# Recognizing the loops of an Impact N-terminal domain

The site on this Impact N-terminal domain-containing protein from Lachnospiraceae poses a mixed chemical problem. Its loops present aromatic rings, opposite charges and exposed backbone close together, so a binder must cover nonpolar surface while accommodating the polar groups beside it. All structures and outcomes here express how a structure prediction model sees the interface, and none is a laboratory measurement.

Target sequence: MSDREAEFPSYKIIYRQGNGFYEEKKSKFIAQIAPVESEEAALRFIESVKKKYYDARHNCTAFVIGNNSQLTRCSDDGEPGGTAGKPILEVLLGAKVTNAAAVVTRYFGGTLLGTGGLVRAYTQAAQAALQDAGIGLMEYGAEITVEVDYPDVSKVQYFFSSKKIEITEARYTEKAAFDICIPAGQRELIREELIRLSAARARITVTKEGYYMNKEYDEP

Starting binder: GNEEKNEAIIEYLEEMAFIFKRLKEHGIEPEEGRERIENYVDEIKELAEDNEELREKLSELMEEFPKLSPEELYERVMKIKEDYLKQ

A model of the two together, with the target as the first chain:
């Protein structure tokens, strides 16, 4: 395990805004989950949903912010204490997802559900929205430009293909240049192999570092 | 039972009052909330088959709905609820 992995741990996010629906004894629970990078963004999203469902008494919320999930909030918005906001938050925390805000709107359907029924229904609606949104993995990595002589191009392209490394841009001038994005944990291994394949003729330049979505991640 | 029906009726009346309050707060025309209000009135009438007074007050509310402001609608629903609770 590299020291960089310990310093910049991976974390899970959602891919896109997700929608969920649950109905119990005609009561309707309408869920929306959105990716947010800050408390301000979470509050803006929450307010937009409350405006959309202005005629609902309950727009219950939760959000988790930060790579270590260090900021969490929830609200029951007029439901009995602990029956809505905390269940929604527990869905996000149980999935270990961060940088997400959820709102579940309830319309009464004629039958009171009780606290246990409310907990279950809010959980179900939030889970549906999370499933719809999809979970992604953010890993620390680097954008790299690999410049090689033309005789080396086929070997290098085959290597990228064999490691499922996507070339995001290719430029063909006096030499061939390939832009790739790789995880920090693979950076040295890939560098060593590129040097070997090119007999040290490859020029490897790190152009940017940061968190990137792992395109090969599949939530278990 | 009768207690569950009473609680549901009260809940629907509170839902209606909330809608009218929100229409006023946001400057939204009452017609935007009409369909949901009608649905709640229908649900109350189904629950209150034997309560002619409540059913009549709700019918009068819906007949006057286009003529009333959100504030007037709120006050009417709160009065209906108050009268129901005294029964």
């Amino acid at each position: 395990m590299s020291d960089r992995e310990a310093e910049f741990p991976s974390y899970k996010i959602i891919y896109r805004q997700g929608n969920g629906f649950y109905e119990e004894k005609k009561s309707k629970f309408i869920a929306q989950i959105a990716p947010v990078e800050s408390e301000e963004a979470a509050l803006r999203f929450i307010e937009s949903v409350k405006k959309k469902y202005y005629d609902a008494r309950h727009n219950c919320t939760a959000f988790v912010i930060g790579n270590n999930s260090q900021l969490t909030r929830c609200s029951d918005d007029g439901e009995p204490g602990g029956t809505a906001g905390k269940p929604i938050l527990e869905v996000l925390l149980g999935a270990k997802v961060t940088n997400a805000a959820a709102v579940v709107t309830r319309y009464f359907g004629g039958t009171l559900l009780g606290t246990g029924g409310l907990v279950r229904a809010y959980t179900q609606a939030a889970q549906a929205a999370l499933q719809d949104a999809g979970i992604g993995l953010m890993e620390y990595g680097a954008e790299i430009t690999v410049e090689v002589d033309y005789p080396d191009v086929s070997k290098v392209q085959y290597f990228f293909s064999s490691k499922k490394i996507e070339i995001t841009e290719a430029r063909y001038t006096e030499k061939a240049a390939f832009d790739i994005c790789i995880p920090a944990g693979q950076r040295e291994l890939i560098r060593e192999e590129l040097i070997r394949l090119s007999a040290a003729r490859a020029r490897i330049t790190v152009t940017k570092e940061g968190y990137y979505m792992n395109k090969e991640y599949d939530e278990p | 039972g009768n207690e569950e029906k009473n609680e549901a009726i009260i809940e629907y009346l509170e839902e209606m009052a909330f809608i009218f309050k929100r229409l006023k707060e946001h400057g939204i025309e009452p017609e935007e909330g009409r369909e949901r209000i009608e649905n709640y009135v229908d649900e109350i009438k189904e629950l209150a088959e034997d309560n002619e007074e409540l059913r009549e007050k709700l019918s009068e509310l819906m007949e006057e709905f286009p003529k009333l402001s959100p504030e007037e609608l709120y006050e009417r629903v709160m009065k209906i609820k108050e009268d129901y609770l005294k029964q």

The binder is an 87-residue helical miniprotein. Its first helix lies along two target loops, one running from Tyr54 to Arg57 and the other from Phe108 to Leu112. Each variant is made from the best design so far and compared with it.

## Helix 1 and the loop from Tyr54 to Arg57

The first variant combines E15M and I19N in helix 1. The binder's Glu15 forms a salt bridge with the target's Arg57 and touches Phe108, while Ile19 rests against the target's Asp55. Predicted binding is greatly reduced, and the starting design stays. No reliable binding arrangement emerges, so neither the lost charge nor the new amide can be singled out.

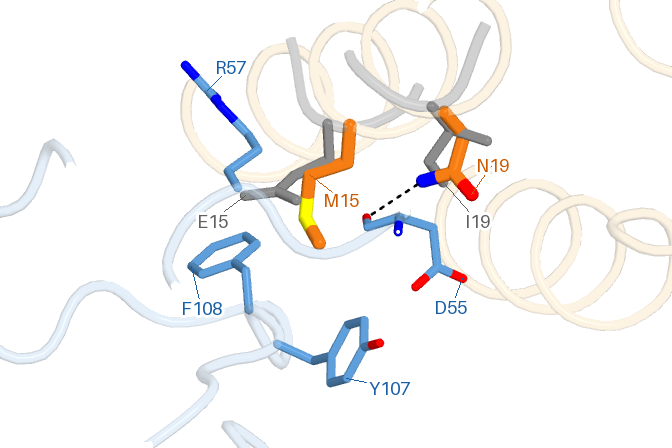
E15M and I19N near Asp55, Arg57, Tyr107 and Phe108, with old side chains in gray, new ones in orange and target residues in blue. Only one of the repeated predictions is pictured each time, with dashes for its possible hydrogen bonds; some don't hold up in repeat predictions, and the text doesn't count them.

R22K replaces a helix 1 arginine that lies against the target's Tyr54. Predicted affinity is lower, and arginine is kept. Lysine still meets the ring, and the binder's His26 now does too. Arginine's flat guanidinium group may suit an aromatic face better, though the contacts do not establish this.

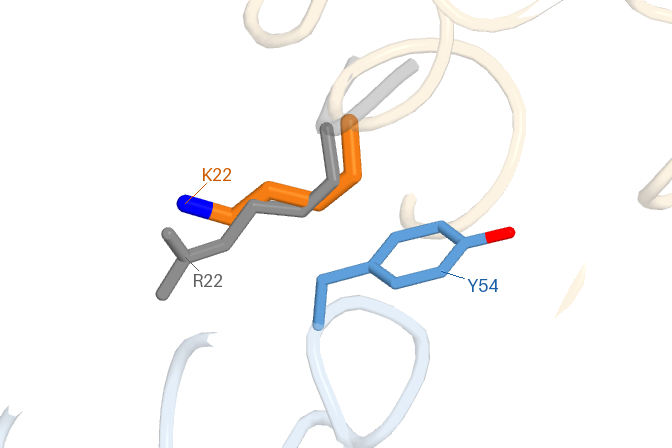
R22K beside the target's Tyr54.

One turn along the helix, H26L changes a histidine that only grazes the target's Tyr54. Predicted binding is improved, and this becomes the best design so far. Leu26 settles against the ring, while the binder's Arg22 loses its contact there. A nonpolar side chain probably covers this aromatic surface better than a polar imidazole.

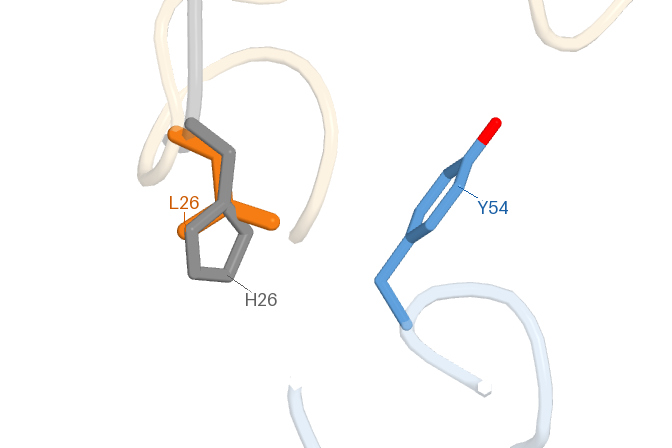
H26L with the target's Tyr54.

M16I and F18H come together in helix 1. Met16 has no consistent contact with the target, whereas Phe18 lies across the target's Asp55, Ala56 and Arg57. The pair is predicted to boost binding, and both changes are carried forward. His18 keeps those contacts and adds hydrogen bonds to the backbone of Tyr54 and Ala56, and the binder's Arg22 returns to Tyr54. A ring that can hydrogen-bond plausibly suits exposed backbone, but Ile16, though still away from the target, may also contribute.

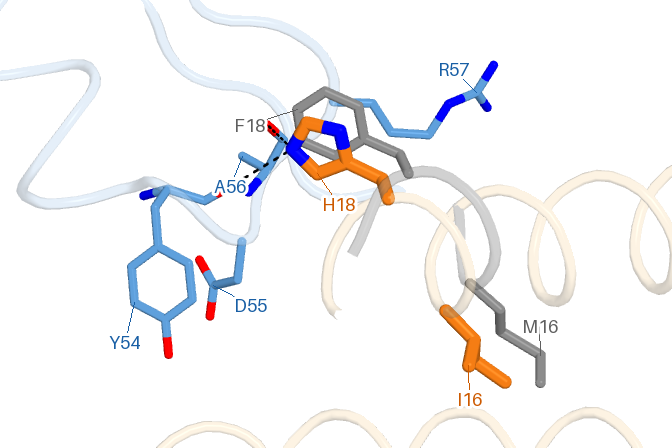
F18H and M16I, shown with the target's Tyr54, Asp55, Ala56 and Arg57.

## Contacts around Gly110, Asp55 and Tyr54

Y12N and R36I involve both loops. Tyr12, in helix 1, touches the target's Phe108 and Gly110 and hydrogen-bonds to the backbone of Gly109 and Gly110. Arg36, in helix 2, forms a salt bridge with the target's Asp55 and touches Tyr107. Predicted affinity is much lower, and both changes are dropped. The binder has no dependable placement, perhaps because asparagine lacks tyrosine's reach, isoleucine lacks arginine's charge, or both.

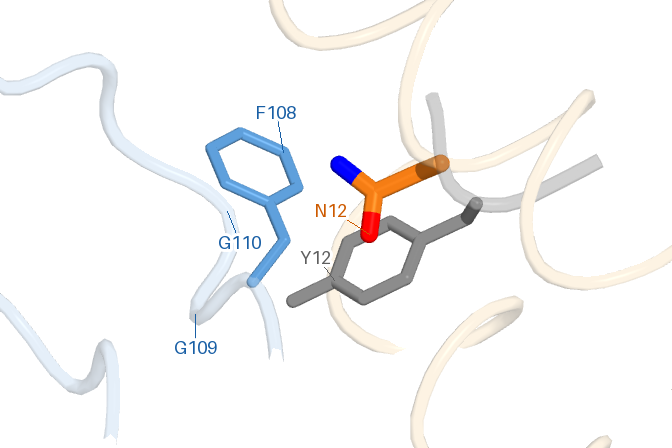
Y12N beside the target's Phe108, Gly109 and Gly110.

I19L swaps the isoleucine next to the target's Asp55 for its isomer. This is predicted to diminish binding sharply, so isoleucine stays. Leu19 reaches Tyr54 as well as Asp55, but the binder's His18 loses its hydrogen bond to Tyr54 and its contacts with Asp55 and Ala56. Moving the side chain's branch point appears to disturb the neighboring fit.

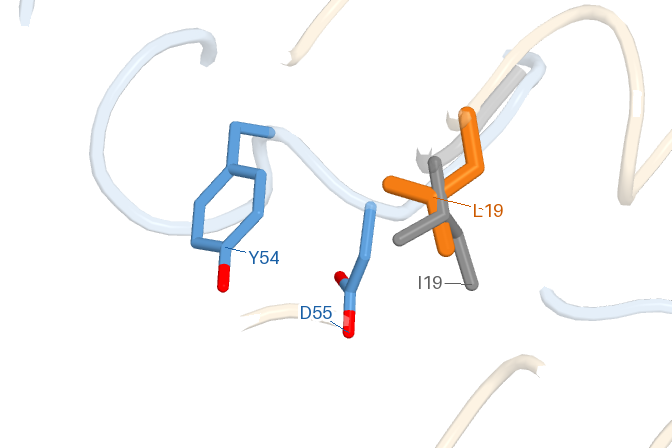
I19L near the target's Tyr54 and Asp55.

E15P and I19M alter the glutamate that meets the target's Arg57 and Phe108 and the isoleucine against Asp55. The combination is predicted to be very harmful and is discarded. Pro15 touches Arg57 without a salt bridge, and Met19 meets Tyr54 and Asp55. The binder's Glu11 switches from Arg57 to Arg106, and His18 loses part of its hold. New backbone hydrogen bonds, from the binder's Arg22 to Lys50 and from its Tyr40 to Asp55, evidently do not compensate. Proline may distort the helix, although methionine could share the responsibility.

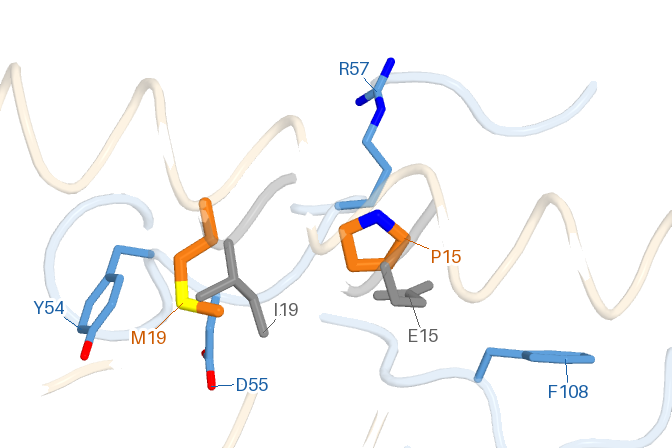
E15P and I19M with the target's Tyr54, Asp55, Arg57 and Phe108.

L23W enlarges a helix 1 leucine that touches the target's Tyr54. Predicted binding is strongly reduced, and leucine is retained. Trp23 makes no lasting target contact, while the binder's Ile19 leaves Asp55 and its Ile28 leaves Tyr54. The binder's Pro30 and Arg22 form new contacts with Tyr54, suggesting that the bulky indole rearranges the cluster around the ring.

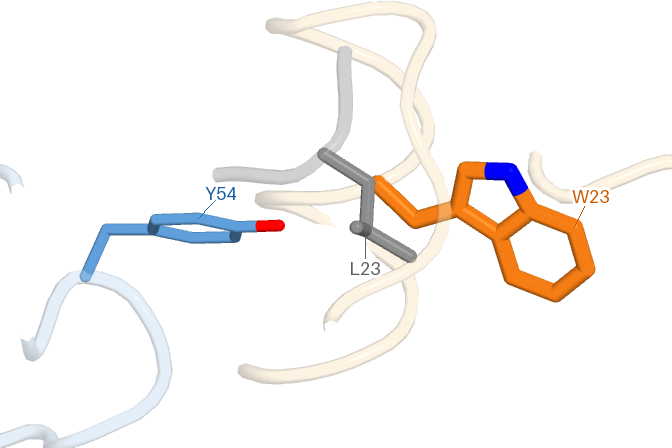
L23W and the target's Tyr54.

## The stretch from Arg57 to Leu112

E15Y puts an aromatic ring in place of the glutamate that pairs with the target's Arg57 and touches Phe108. Predicted affinity is far lower, and the change is not kept. Tyr15 touches Ala56, Arg57, Tyr107 and Phe108 and hydrogen-bonds to the backbone of Arg106, but the salt bridge is gone and the binder's Glu11 loses Leu112. Despite its broader contact, the ring may be too bulky for the helix to sit well.

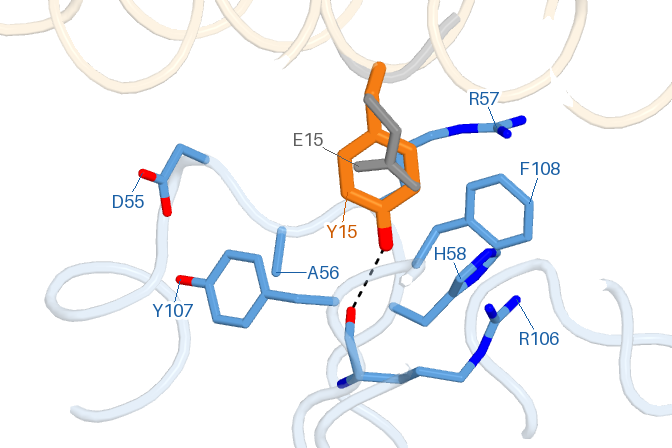
E15Y among the target's Asp55 to His58 and Arg106 to Phe108.

E11M and R36H each replace a charged residue. Glu11, in helix 1, pairs with the target's Arg57 and touches Phe108 and Leu112, while Arg36 pairs with Asp55 and touches Tyr107. Together they are predicted to diminish binding greatly, and neither is retained. Met11 keeps the nonpolar contacts, and His36 still meets Tyr107 and hydrogen-bonds to Asp55. Both salt bridges disappear, a likely cause that cannot be divided between the changes.

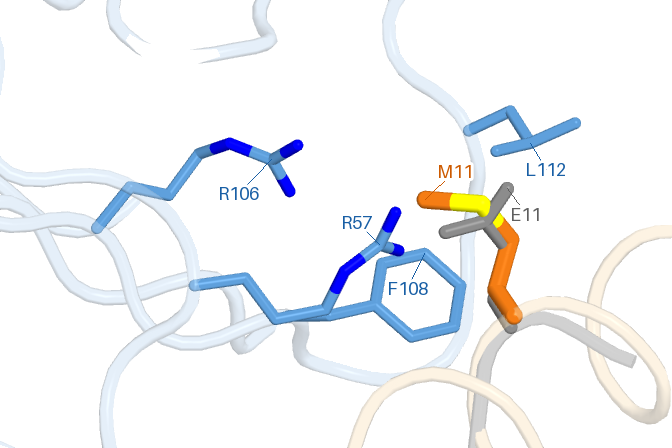
E11M with the target's Arg57, Arg106, Phe108 and Leu112.

Early in helix 1, E7Y and A8H replace a glutamate against the target's Leu112 and an alanine against Phe108. Predicted binding is severely reduced, so the original residues stay. The model cannot place this variant with confidence. Either new ring might crowd the loop, particularly where only alanine's methyl group sat before.

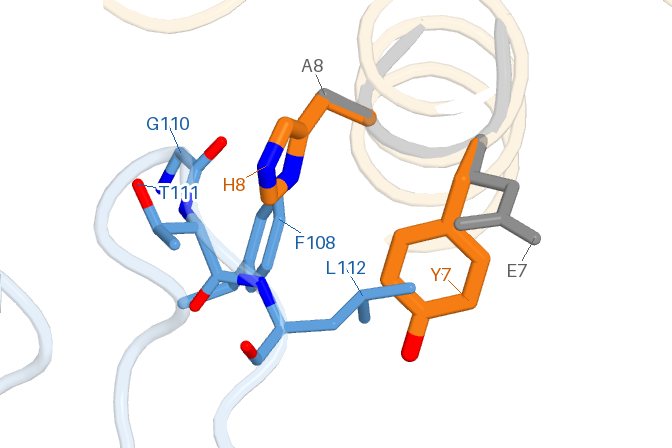
E7Y and A8H, overlaid on the earlier design's pose, near the target's Phe108, Gly110, Thr111 and Leu112.

## The backbone and ring around Tyr54

H18I and I19N change adjacent residues. His18 hydrogen-bonds to the target backbone at Tyr54 and Ala56 and lies along Asp55 to Arg57, while Ile19 touches Asp55. The pair is predicted to be highly harmful and is set aside. Ile18 reaches only Arg57, and the binder's Glu15 loses its salt bridge. Asn19 now bonds to the backbone of Asp55, and the binder's Arg22 to that of Tyr54 and Ala56. These bonds apparently cannot replace the fit of the ring, the isoleucine or both.

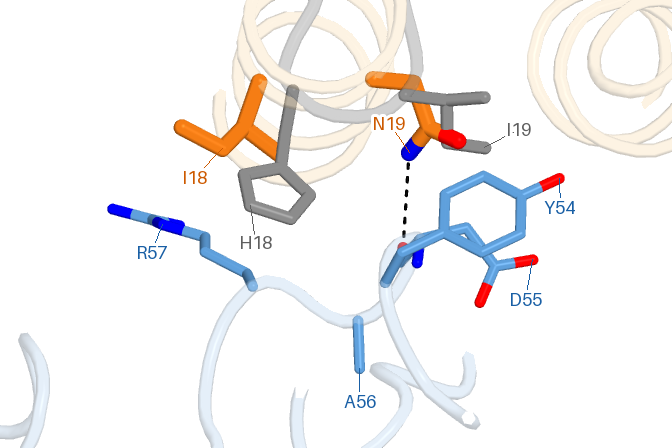
H18I and I19N along the target's Tyr54, Asp55, Ala56 and Arg57.

R22L makes the residue against the target's Tyr54 shorter and nonpolar. Predicted affinity is much lower, and arginine remains. With no trustworthy model of the complex, the reason is uncertain, but this position may need length or positive charge beside the ring.

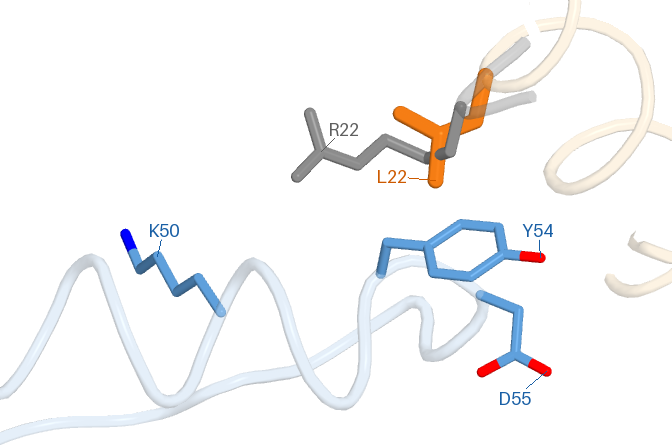
R22L near the target's Lys50, Tyr54 and Asp55.

H18F removes the histidine that hydrogen-bonds to the target's Tyr54 and Ala56, while F65Y changes a helix 3 residue with no regular target contact. Predicted binding is essentially unchanged, and the best design so far stands. Phe18 covers Asp55, Ala56 and Arg57 without hydrogen bonds, Tyr65 stays off the interface, and the binder's Glu14 loses some contact with Arg57. Unless Tyr65 masks a loss, the ring may matter more than its hydrogen bonds, which cautions against crediting F18H alone for the earlier gain.

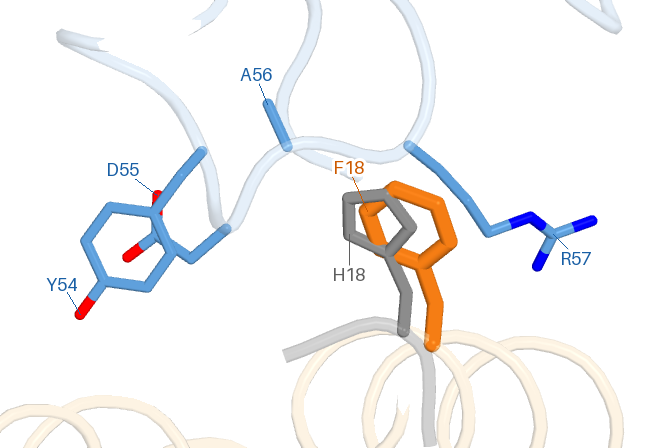
H18F beside the target's Tyr54, Asp55, Ala56 and Arg57.

## Side chains facing Arg57, Leu112 and Tyr54

E15N shortens and neutralizes the glutamate that meets the target's Arg57 and Phe108. It is predicted to be harmless, but offers no clear gain and is not adopted. Asn15 hydrogen-bonds to Arg57 and leaves Phe108, while the binder's Glu11 gains a salt bridge with Arg106 and loses Leu112. A compact polar partner for Arg57 therefore seems sufficient here, even without a charge.

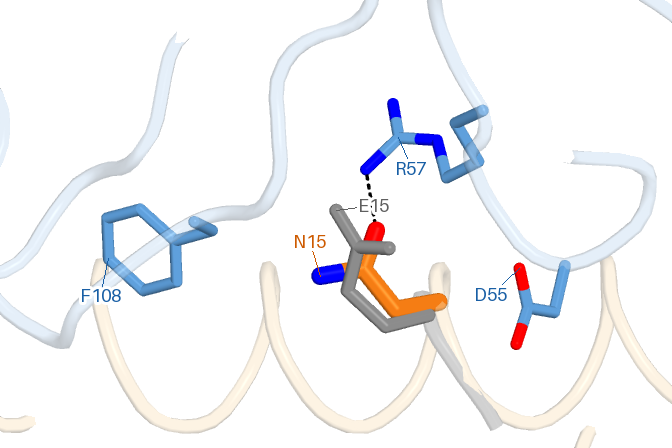
E15N with the target's Asp55, Arg57 and Phe108.

E7A trims the glutamate resting against the target's Leu112. Predicted affinity is about the same, and glutamate is kept. Ala7 scarcely reaches Leu112, suggesting that this contact contributes little.

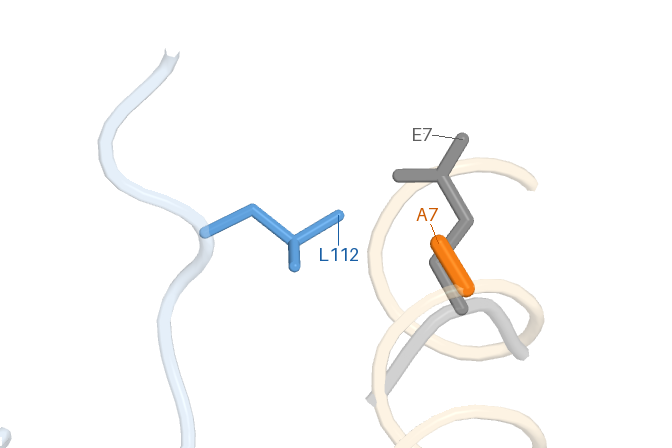
E7A beside the target's Leu112.

R22K returns, now with D50E. Arg22 lies against the target's Tyr54, and the binder's Asp50 sits in a loop without steady contact. Predicted binding is roughly unchanged, and neither change is carried forward. Lys22 still touches the ring, and Glu50 stays clear of the target. The contacts do not explain the difference from R22K alone, which could reflect D50E or the changes adopted since.

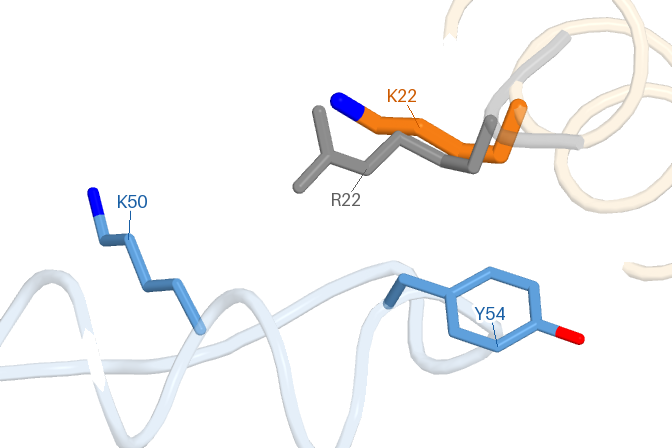
R22K near the target's Lys50 and Tyr54.

E15D shortens the glutamate that pairs with the target's Arg57 and touches Phe108, and I28L changes a binder loop residue against Tyr54. The pair is predicted to be helpful, and both changes are kept. Asp15 preserves the salt bridge while giving up Phe108, and Leu28 maintains contact with Tyr54. The shorter acid may fit Arg57 better, or leucine may fit the ring better, but neither is tested alone.

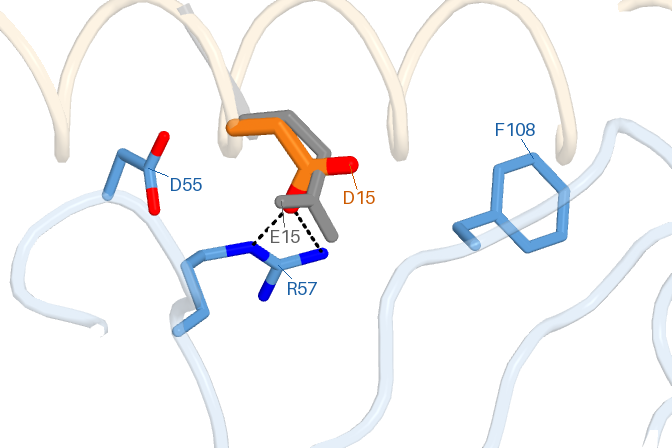
E15D with the target's Asp55, Arg57 and Phe108.

## The whole interface

The best design overall carries E15D, M16I, F18H, H26L and I28L. Its predicted affinity is far higher than that of the starting binder, and its interface is modelled with confidence.

Final binder: GNEEKNEAIIEYLEDIAHIFKRLKELGLEPEEGRERIENYVDEIKELAEDNEELREKLSELMEEFPKLSPEELYERVMKIKEDYLKQ

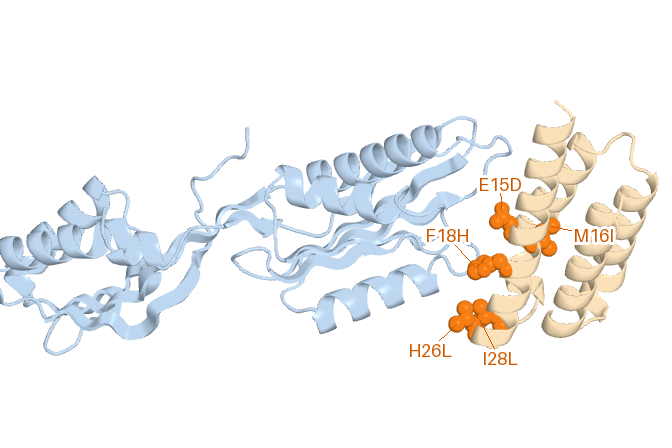
The final complex, with the target in pale blue, the binder in pale orange and side chains that differ from the start as orange spheres.

Around the target's Tyr54, the predictions favor medium-sized aliphatic side chains at binder positions 23, 26 and 28, with a long, positively charged residue at 22, where arginine is the safer choice. Along Asp55 and Ala56, they favor isoleucine at 19 and a ring, histidine or phenylalanine, at 18. The target's Arg57 is met by glutamates at 11 and 14 and by aspartate at 15, where glutamate and asparagine also serve.

The predictions also support keeping Arg36 opposite Asp55, Tyr12 along the glycine backbone and a small residue at 8 against Phe108, although the evidence for these, as for Glu11, comes from paired changes. Position 7 tolerates trimming. The predictions disfavor large rings at 15 and 23, leucine at 19 or 22, and combinations that put proline in helix 1 or remove the charges at 11 and 36. In these models, a new contact is seldom worth disturbing the fit of its neighbors.